A phenylalanine sits on a helix of the probable diguanylate cyclase YcdT from Eubacteriales, beside strands lined with greasy side chains. This patch is the site for our binder, a nanobody. All structures and outcomes here are computed rather than measured, with each mutation's effect inferred from a model's assessment of the interface.

Target sequence: MHLGNVQAVIMADCNYLKQTNDTKGHEFGDMLLQSVADGIKAVLPEKCIAMRVGGDEIFMVCPHTSKEKAEVLVQKMKEQMVKRSDEILQVSVSFGISTVENGEATFEEAYEEADQEMYKEKMASRVGRE

Starting nanobody: EVQLVESGGGVVQPGGSLRLSCAASGFTFSPIFMYWYRQAAGIERELIASIFLDFDADYVDSVKGRFTISRDNSENTMYLQMNSLRAEDTGLYYCAAAALGLYGIRKYWGQGTLVTVSS

In silico complex, binder last:
């Protein structure tokens, strides 16, 4: 019945973009977004696609990628964000992961699940600041 | 405004071949996945093949080696080359696509094209 493939869906949201724009100006906000994009590109395999879906969200699809493999990719992306951060520009991203395993689950549902998991991470990170 | 229109169905003898087409229009962003489904009488619609962008295809075992899904660079048309057809392949064949819209990913469906494999 099913194709036997697993696609990973990854949602990413750039933290601190509004704060950076408001306190340091749009030039620094653009630098922040560029650093996020560069950090993702450094890790994301060529078979995957990344699309910007709003001001500060990135949507990724990775074919033939398990949830466990997607978690490794996200951890590597987080490492890239740390490497690209300094005392002037904090590069931080909230991620959410979902998978579509059986072809019967709709891609729309996987998108919404990844978005919700990303939002949960974003809210949890706010507990550690102010 | 978004449309998926299948064509190429018909009547063919066992062992024969058909090529199905799915013409896509009205998409703001090119579909990320495109799919072929089929539905035999009295059975639920089944996914038989998928393609990610224009290169990464997957198939159910029952069609693997006999069917080939493809997309051209124009992003307007997907194909299903169907070889070594069997009576069990008879059914209504649907094109589907998953694409980014204004508020997330949506799945779109065509109306289907009929394939009949009979002696």

Numbering runs sequentially along each chain. Each design mutates the template, meaning the best nanobody so far.

## Design 1: positions 33 and 105

Binder Phe33 touches target Gln7, Val61 and Phe107, while Ile105, in the CDR3 loop, meets target Phe59, Phe107 and Tyr111. How does predicted affinity change with valine in place of Phe33 and tyrosine in place of Ile105?

Result: It holds about steady, and the template stays. Tyr105 adds target Val9 and Val61 and hydrogen bonds to Gln7 and Glu108, but Val33 only grazes Gln7. Gains and losses may cancel.

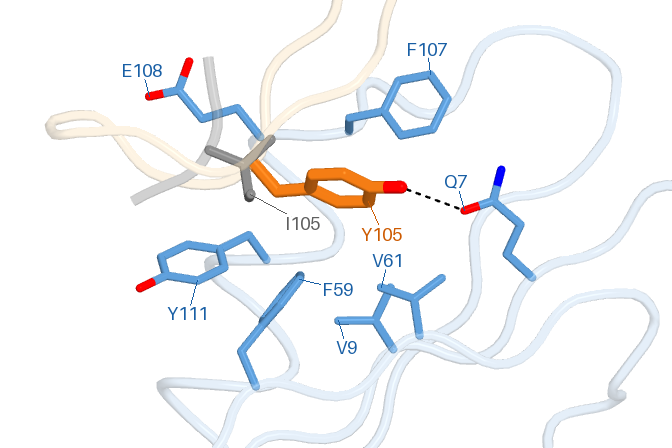
Tyrosine (orange) in place of Ile105 (gray), with target residues including Gln7, Phe59 and Phe107 (blue). Each close-up shows one of several predicted models, with close polar atoms joined by dashes; the description keeps to bonds found in a majority of the models.

## Design 2: positions 105 and 107

Consider tyrosine in place of Ile105, against the same aromatic rings, with serine in place of Lys107, which makes a backbone hydrogen bond to target Glu108. Does this raise, lower or preserve predicted binding?

Result: It raises it, and this becomes the template. Tyr105 keeps those rings, reaches target Val9 and hydrogen-bonds to Gln7 and, backbone to backbone, Glu108. Ser107 touches target Phe107, and binder Arg106 gains a salt bridge to Glu108. The larger ring plausibly fills the patch better, though neither mutation is tested alone.

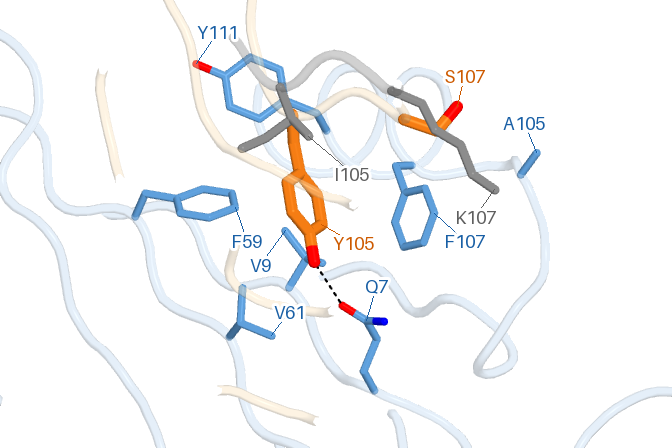
Tyrosine in place of Ile105 and serine in place of Lys107, with target Gln7, Val9 and Phe107.

## Design 3: positions 98 and 105

In CDR3, Ala98 and Tyr105 both rest on target Phe107. Would threonine in place of Ala98 and asparagine in place of Tyr105 be expected to raise or lower binding relative to the template?

Result: Lower it, most likely by a lot. The model cannot place the nanobody reliably. Asparagine may be too small and polar for this patch.

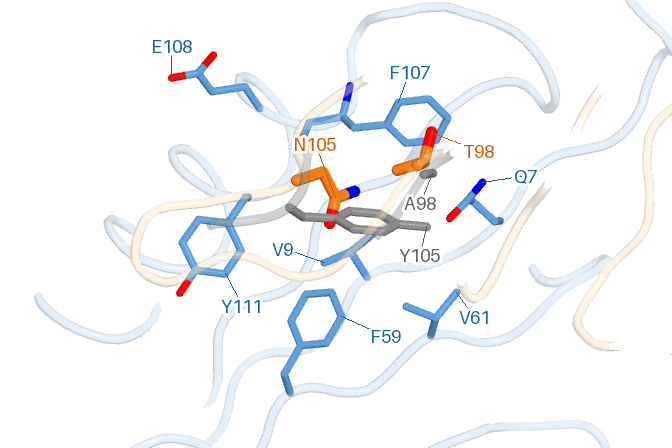
Asparagine in place of Tyr105 and threonine in place of Ala98, overlaid on the template's pose near target Phe59 and Phe107.

## Design 4: positions 35 and 104

Binder Tyr35 contacts target Gly103 and Phe107, and Gly104 brushes target Tyr111. True or false: glutamine in place of Tyr35 and lysine in place of Gly104 make a weaker binder?

Result: True, predicted binding weakens. Lys104 gains packing against target Tyr111 and a salt bridge to Glu112, while Gln35 keeps only Phe107. The new charge pair may not repay the lost ring.

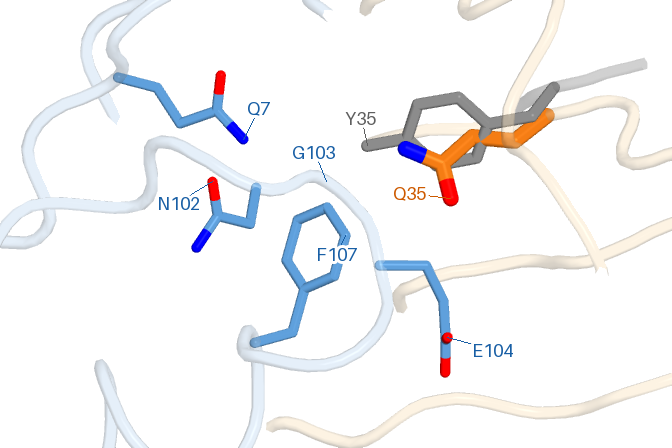
Glutamine in place of Tyr35, with target Asn102, Gly103 and Phe107.

## Design 5: positions 33 and 105

Binder Phe33 and Tyr105 both contact target Gln7. What happens to predicted affinity with arginine in place of Phe33 and asparagine in place of Tyr105?

Result: It falls sharply, with no dependable pose. Trading two rings for polar groups probably suits this greasy surface poorly.

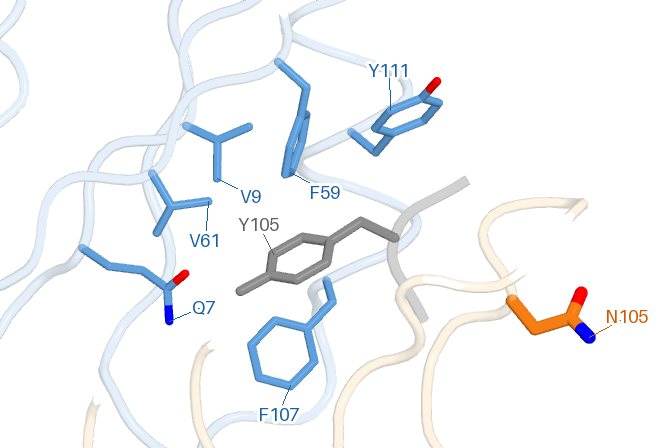
Asparagine in place of Tyr105, overlaid on the template's pose near target Gln7, Phe59 and Tyr111.

## Design 6: positions 52 and 105

Consider tryptophan in place of both Phe52, a CDR2 residue against target Ile49 and Pro63, and Tyr105, among the target's aromatic rings. Is predicted binding raised, lowered or preserved?

Result: It is greatly lowered, and the complex is uncertain. Tryptophan is aromatic too, but may be too bulky at one or both positions.

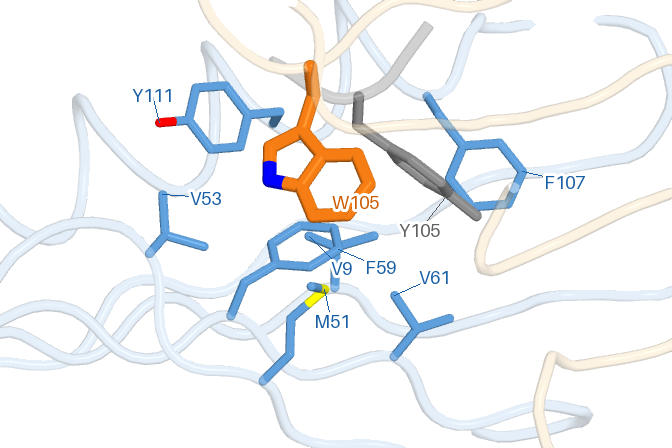
Tryptophan in place of Tyr105, with target Phe59, Phe107 and Tyr111.

## Design 7: positions 29 and 32

In CDR1, Phe29 touches target Met51 and Val53, and Ile32 touches target Met51, Phe59 and Val61. Should we expect tyrosine in place of Phe29 and leucine in place of Ile32 to raise or lower binding?

Result: Lower it steeply, the model predicts. Tyr29 loses target Val53, Leu32 trades target Phe59 for Ile49, and binder Leu100 also leaves Phe59. Even conservative mutations seem to upset the fit here.

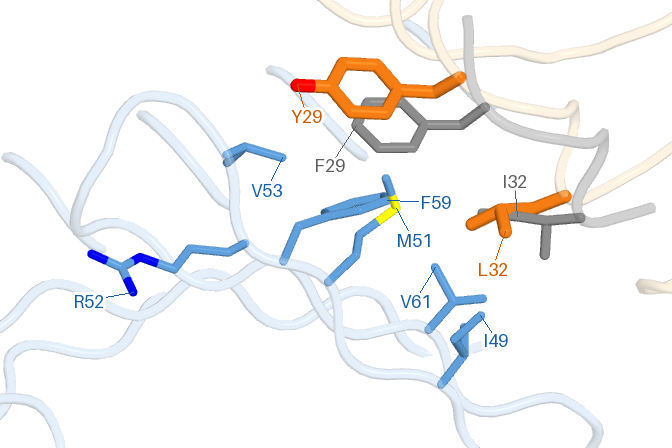
Leucine in place of Ile32 and tyrosine in place of Phe29, with target Met51, Val53 and Phe59.

## Design 8: positions 55 and 98

Binder Phe55 skims target Lys47, and Ala98 sits against target Phe107. True or false: leucine in place of both Phe55 and Ala98 weakens binding?

Result: True, it is predicted to be much weaker. No trustworthy pose emerges, but leucine could crowd Phe107 where alanine fits.

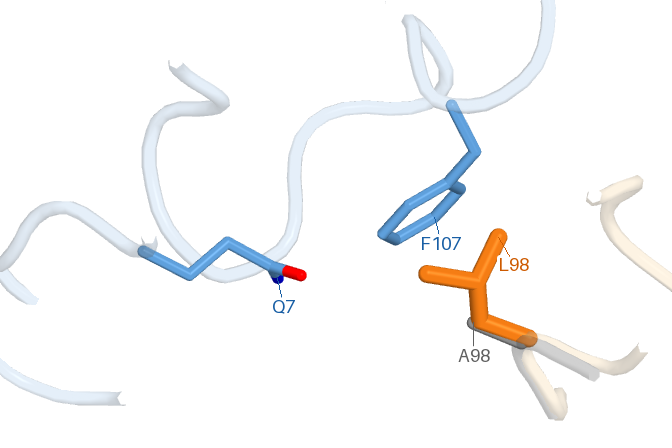
Leucine in place of Ala98, overlaid on the template's pose near target Gln7 and Phe107.

## Design 9: positions 29 and 52

Binder Phe29 covers target Met51 and Val53, and Phe52 covers target Ile49 and Pro63. How does predicted affinity respond to arginine in place of Phe29 and valine in place of Phe52?

Result: It plunges, leaving no reliable contacts to inspect. A charge and a shorter side chain may both cover these nonpolar residues poorly.

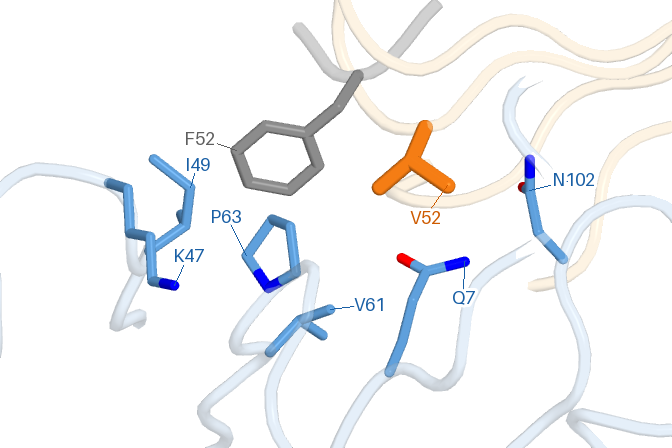
Valine in place of Phe52, with target Ile49, Val61 and Pro63.

## Design 10: positions 104 and 105

Consider alanine in place of Gly104, which grazes target Tyr111, and valine in place of Tyr105, which reaches from Tyr111 to Gln7. Does this raise, lower or preserve predicted binding?

Result: It lowers it. Ala104 meets Tyr111, and Val105 keeps the target's aromatic rings but loses Val9 and the hydrogen bonds. Greasiness without tyrosine's reach may be insufficient.

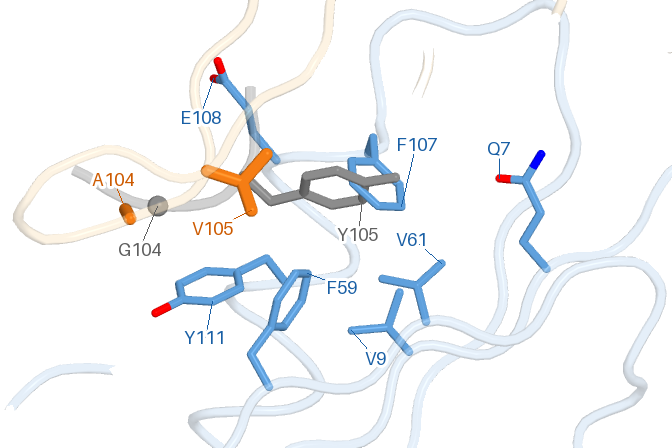
Valine in place of Tyr105 and alanine in place of Gly104, with target Gln7, Phe107 and Tyr111.

## Design 11: positions 104 and 106

Binder Gly104 lies near target Tyr111, and Arg106 pairs with target Glu108. Would tryptophan in place of Gly104 and asparagine in place of Arg106 raise or lower expected binding?

Result: Lower it, probably severely. The pose is unresolved, but asparagine cannot form the salt bridge, and tryptophan may strain the loop.

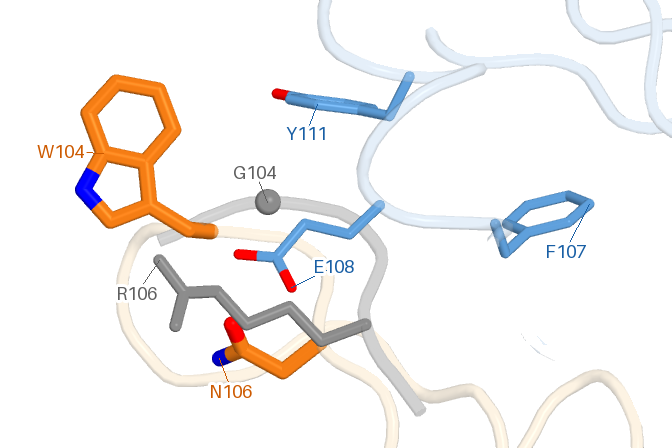
Asparagine in place of Arg106 and tryptophan in place of Gly104, with target Glu108 and Tyr111.

## Design 12: positions 33 and 106

Binder Phe33 leans on target Gln7, and Arg106 bridges to target Glu108. True or false: arginine in place of Phe33 and lysine in place of Arg106 weaken binding?

Result: True, predicted binding drops steeply, with no convincing pose. Lysine keeps the charge, so suspicion falls on Arg33, also present in design 5, though it is never isolated.

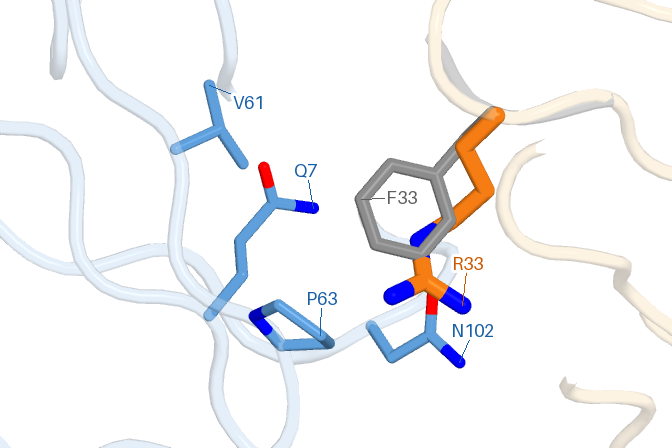
Arginine in place of Phe33, overlaid on the template's pose near target Gln7 and Val61.

## Design 13: positions 53 and 105

Binder Leu53 just reaches target Ile49, while Tyr105 nestles against target Phe59, Phe107 and Tyr111. What do aspartate in place of Leu53 and arginine in place of Tyr105 do to predicted affinity?

Result: It falls a long way, and the model settles on no clear complex. Both charges would face nonpolar surface, where shedding water is probably costly.

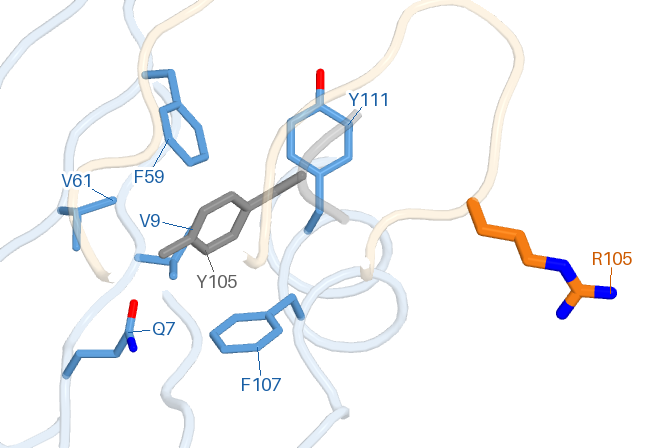
Arginine in place of Tyr105, overlaid on the template's pose near target Phe59, Phe107 and Tyr111.

## Design 14: positions 33 and 58

The template is still design 2. Its Phe33 touches target Gln7, and Asp58, in CDR2, touches target Leu3 and hydrogen-bonds to Asn5. Do valine in place of Phe33 and glutamate in place of Asp58 raise, lower or preserve predicted binding?

Result: They raise it, and both carry forward. Glu58 keeps Leu3 and now hydrogen-bonds to target His64, while Val33 makes little contact. Glutamate's reach may help, or valine may let its neighbors settle; the two effects cannot be separated.

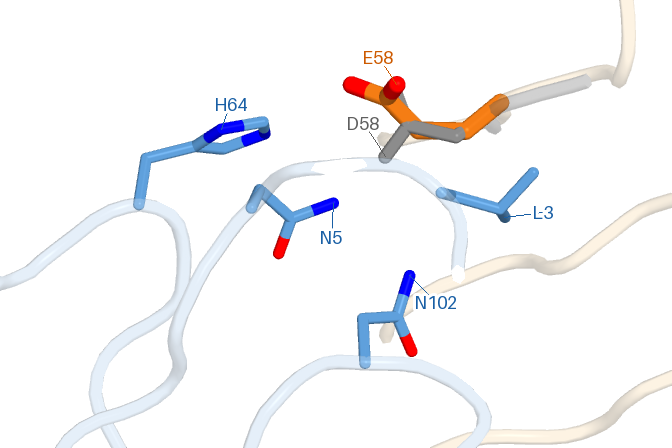
Glutamate in place of Asp58, with target Leu3, Asn5 and His64.

## Design 15: positions 58 and 107

Binder Glu58 contacts target Leu3 and His64, and Ser107 contacts target Phe107. Relative to the new template, would tyrosine in place of Glu58 and glycine in place of Ser107 raise or lower binding?

Result: A large drop is predicted, without a credible pose. Tyrosine may forfeit the His64 bond, and glycine may loosen CDR3.

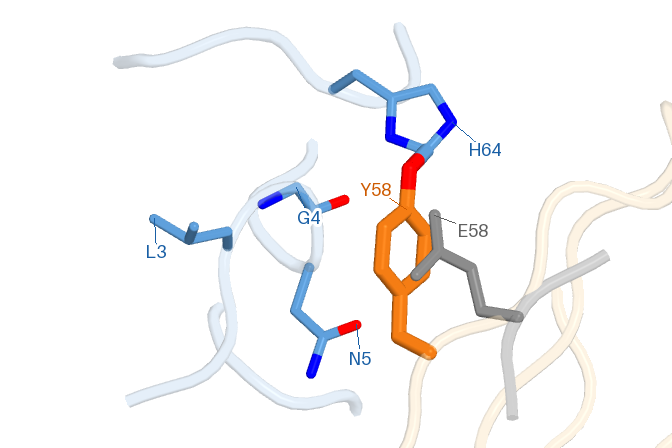
Tyrosine in place of Glu58, with target Leu3, Asn5 and His64.

## What the target wants

Design 14 is best overall, with far stronger predicted binding than the start. It carries Val33, Glu58, Tyr105 and Ser107.

Final nanobody: EVQLVESGGGVVQPGGSLRLSCAASGFTFSPIVMYWYRQAAGIERELIASIFLDFDAEYVDSVKGRFTISRDNSENTMYLQMNSLRAEDTGLYYCAAAALGLYGYRSYWGQGTLVTVSS

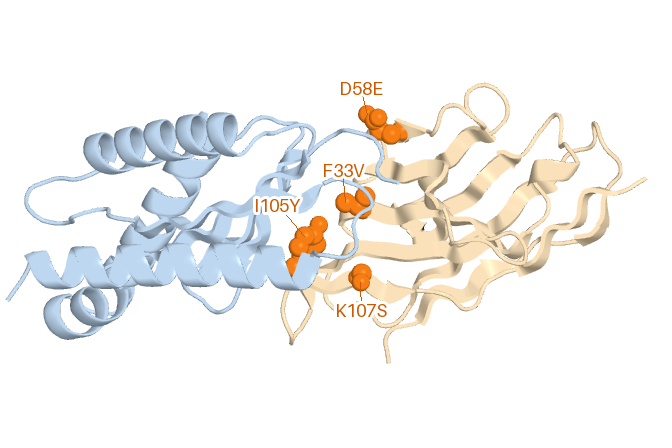
The final complex, with the target pale blue, the binder pale orange and mutated side chains as orange spheres.

The predictions favor closely fitted nonpolar cover for the target's strands and helix. Binder Tyr105 is central, spanning target Val9, Phe59, Val61, Phe107 and Tyr111. Binder Phe29, Ile32, Phe52 and Leu100 extend that cover, while aromatic Tyr35 and small Ala98 and Ser107 surround target Phe107. At the rim, the favored partners are polar: binder Arg106 for target Glu108, and binder Asp56 and Glu58 for target His64.

The predictions disfavor designs with arginine at binder positions 29, 33 or 105, extra bulk at 98 or 104, or any of the tested replacements for Phe52 and Tyr105. Because every mutation comes with a partner, these preferences are firmer for combinations than for single positions.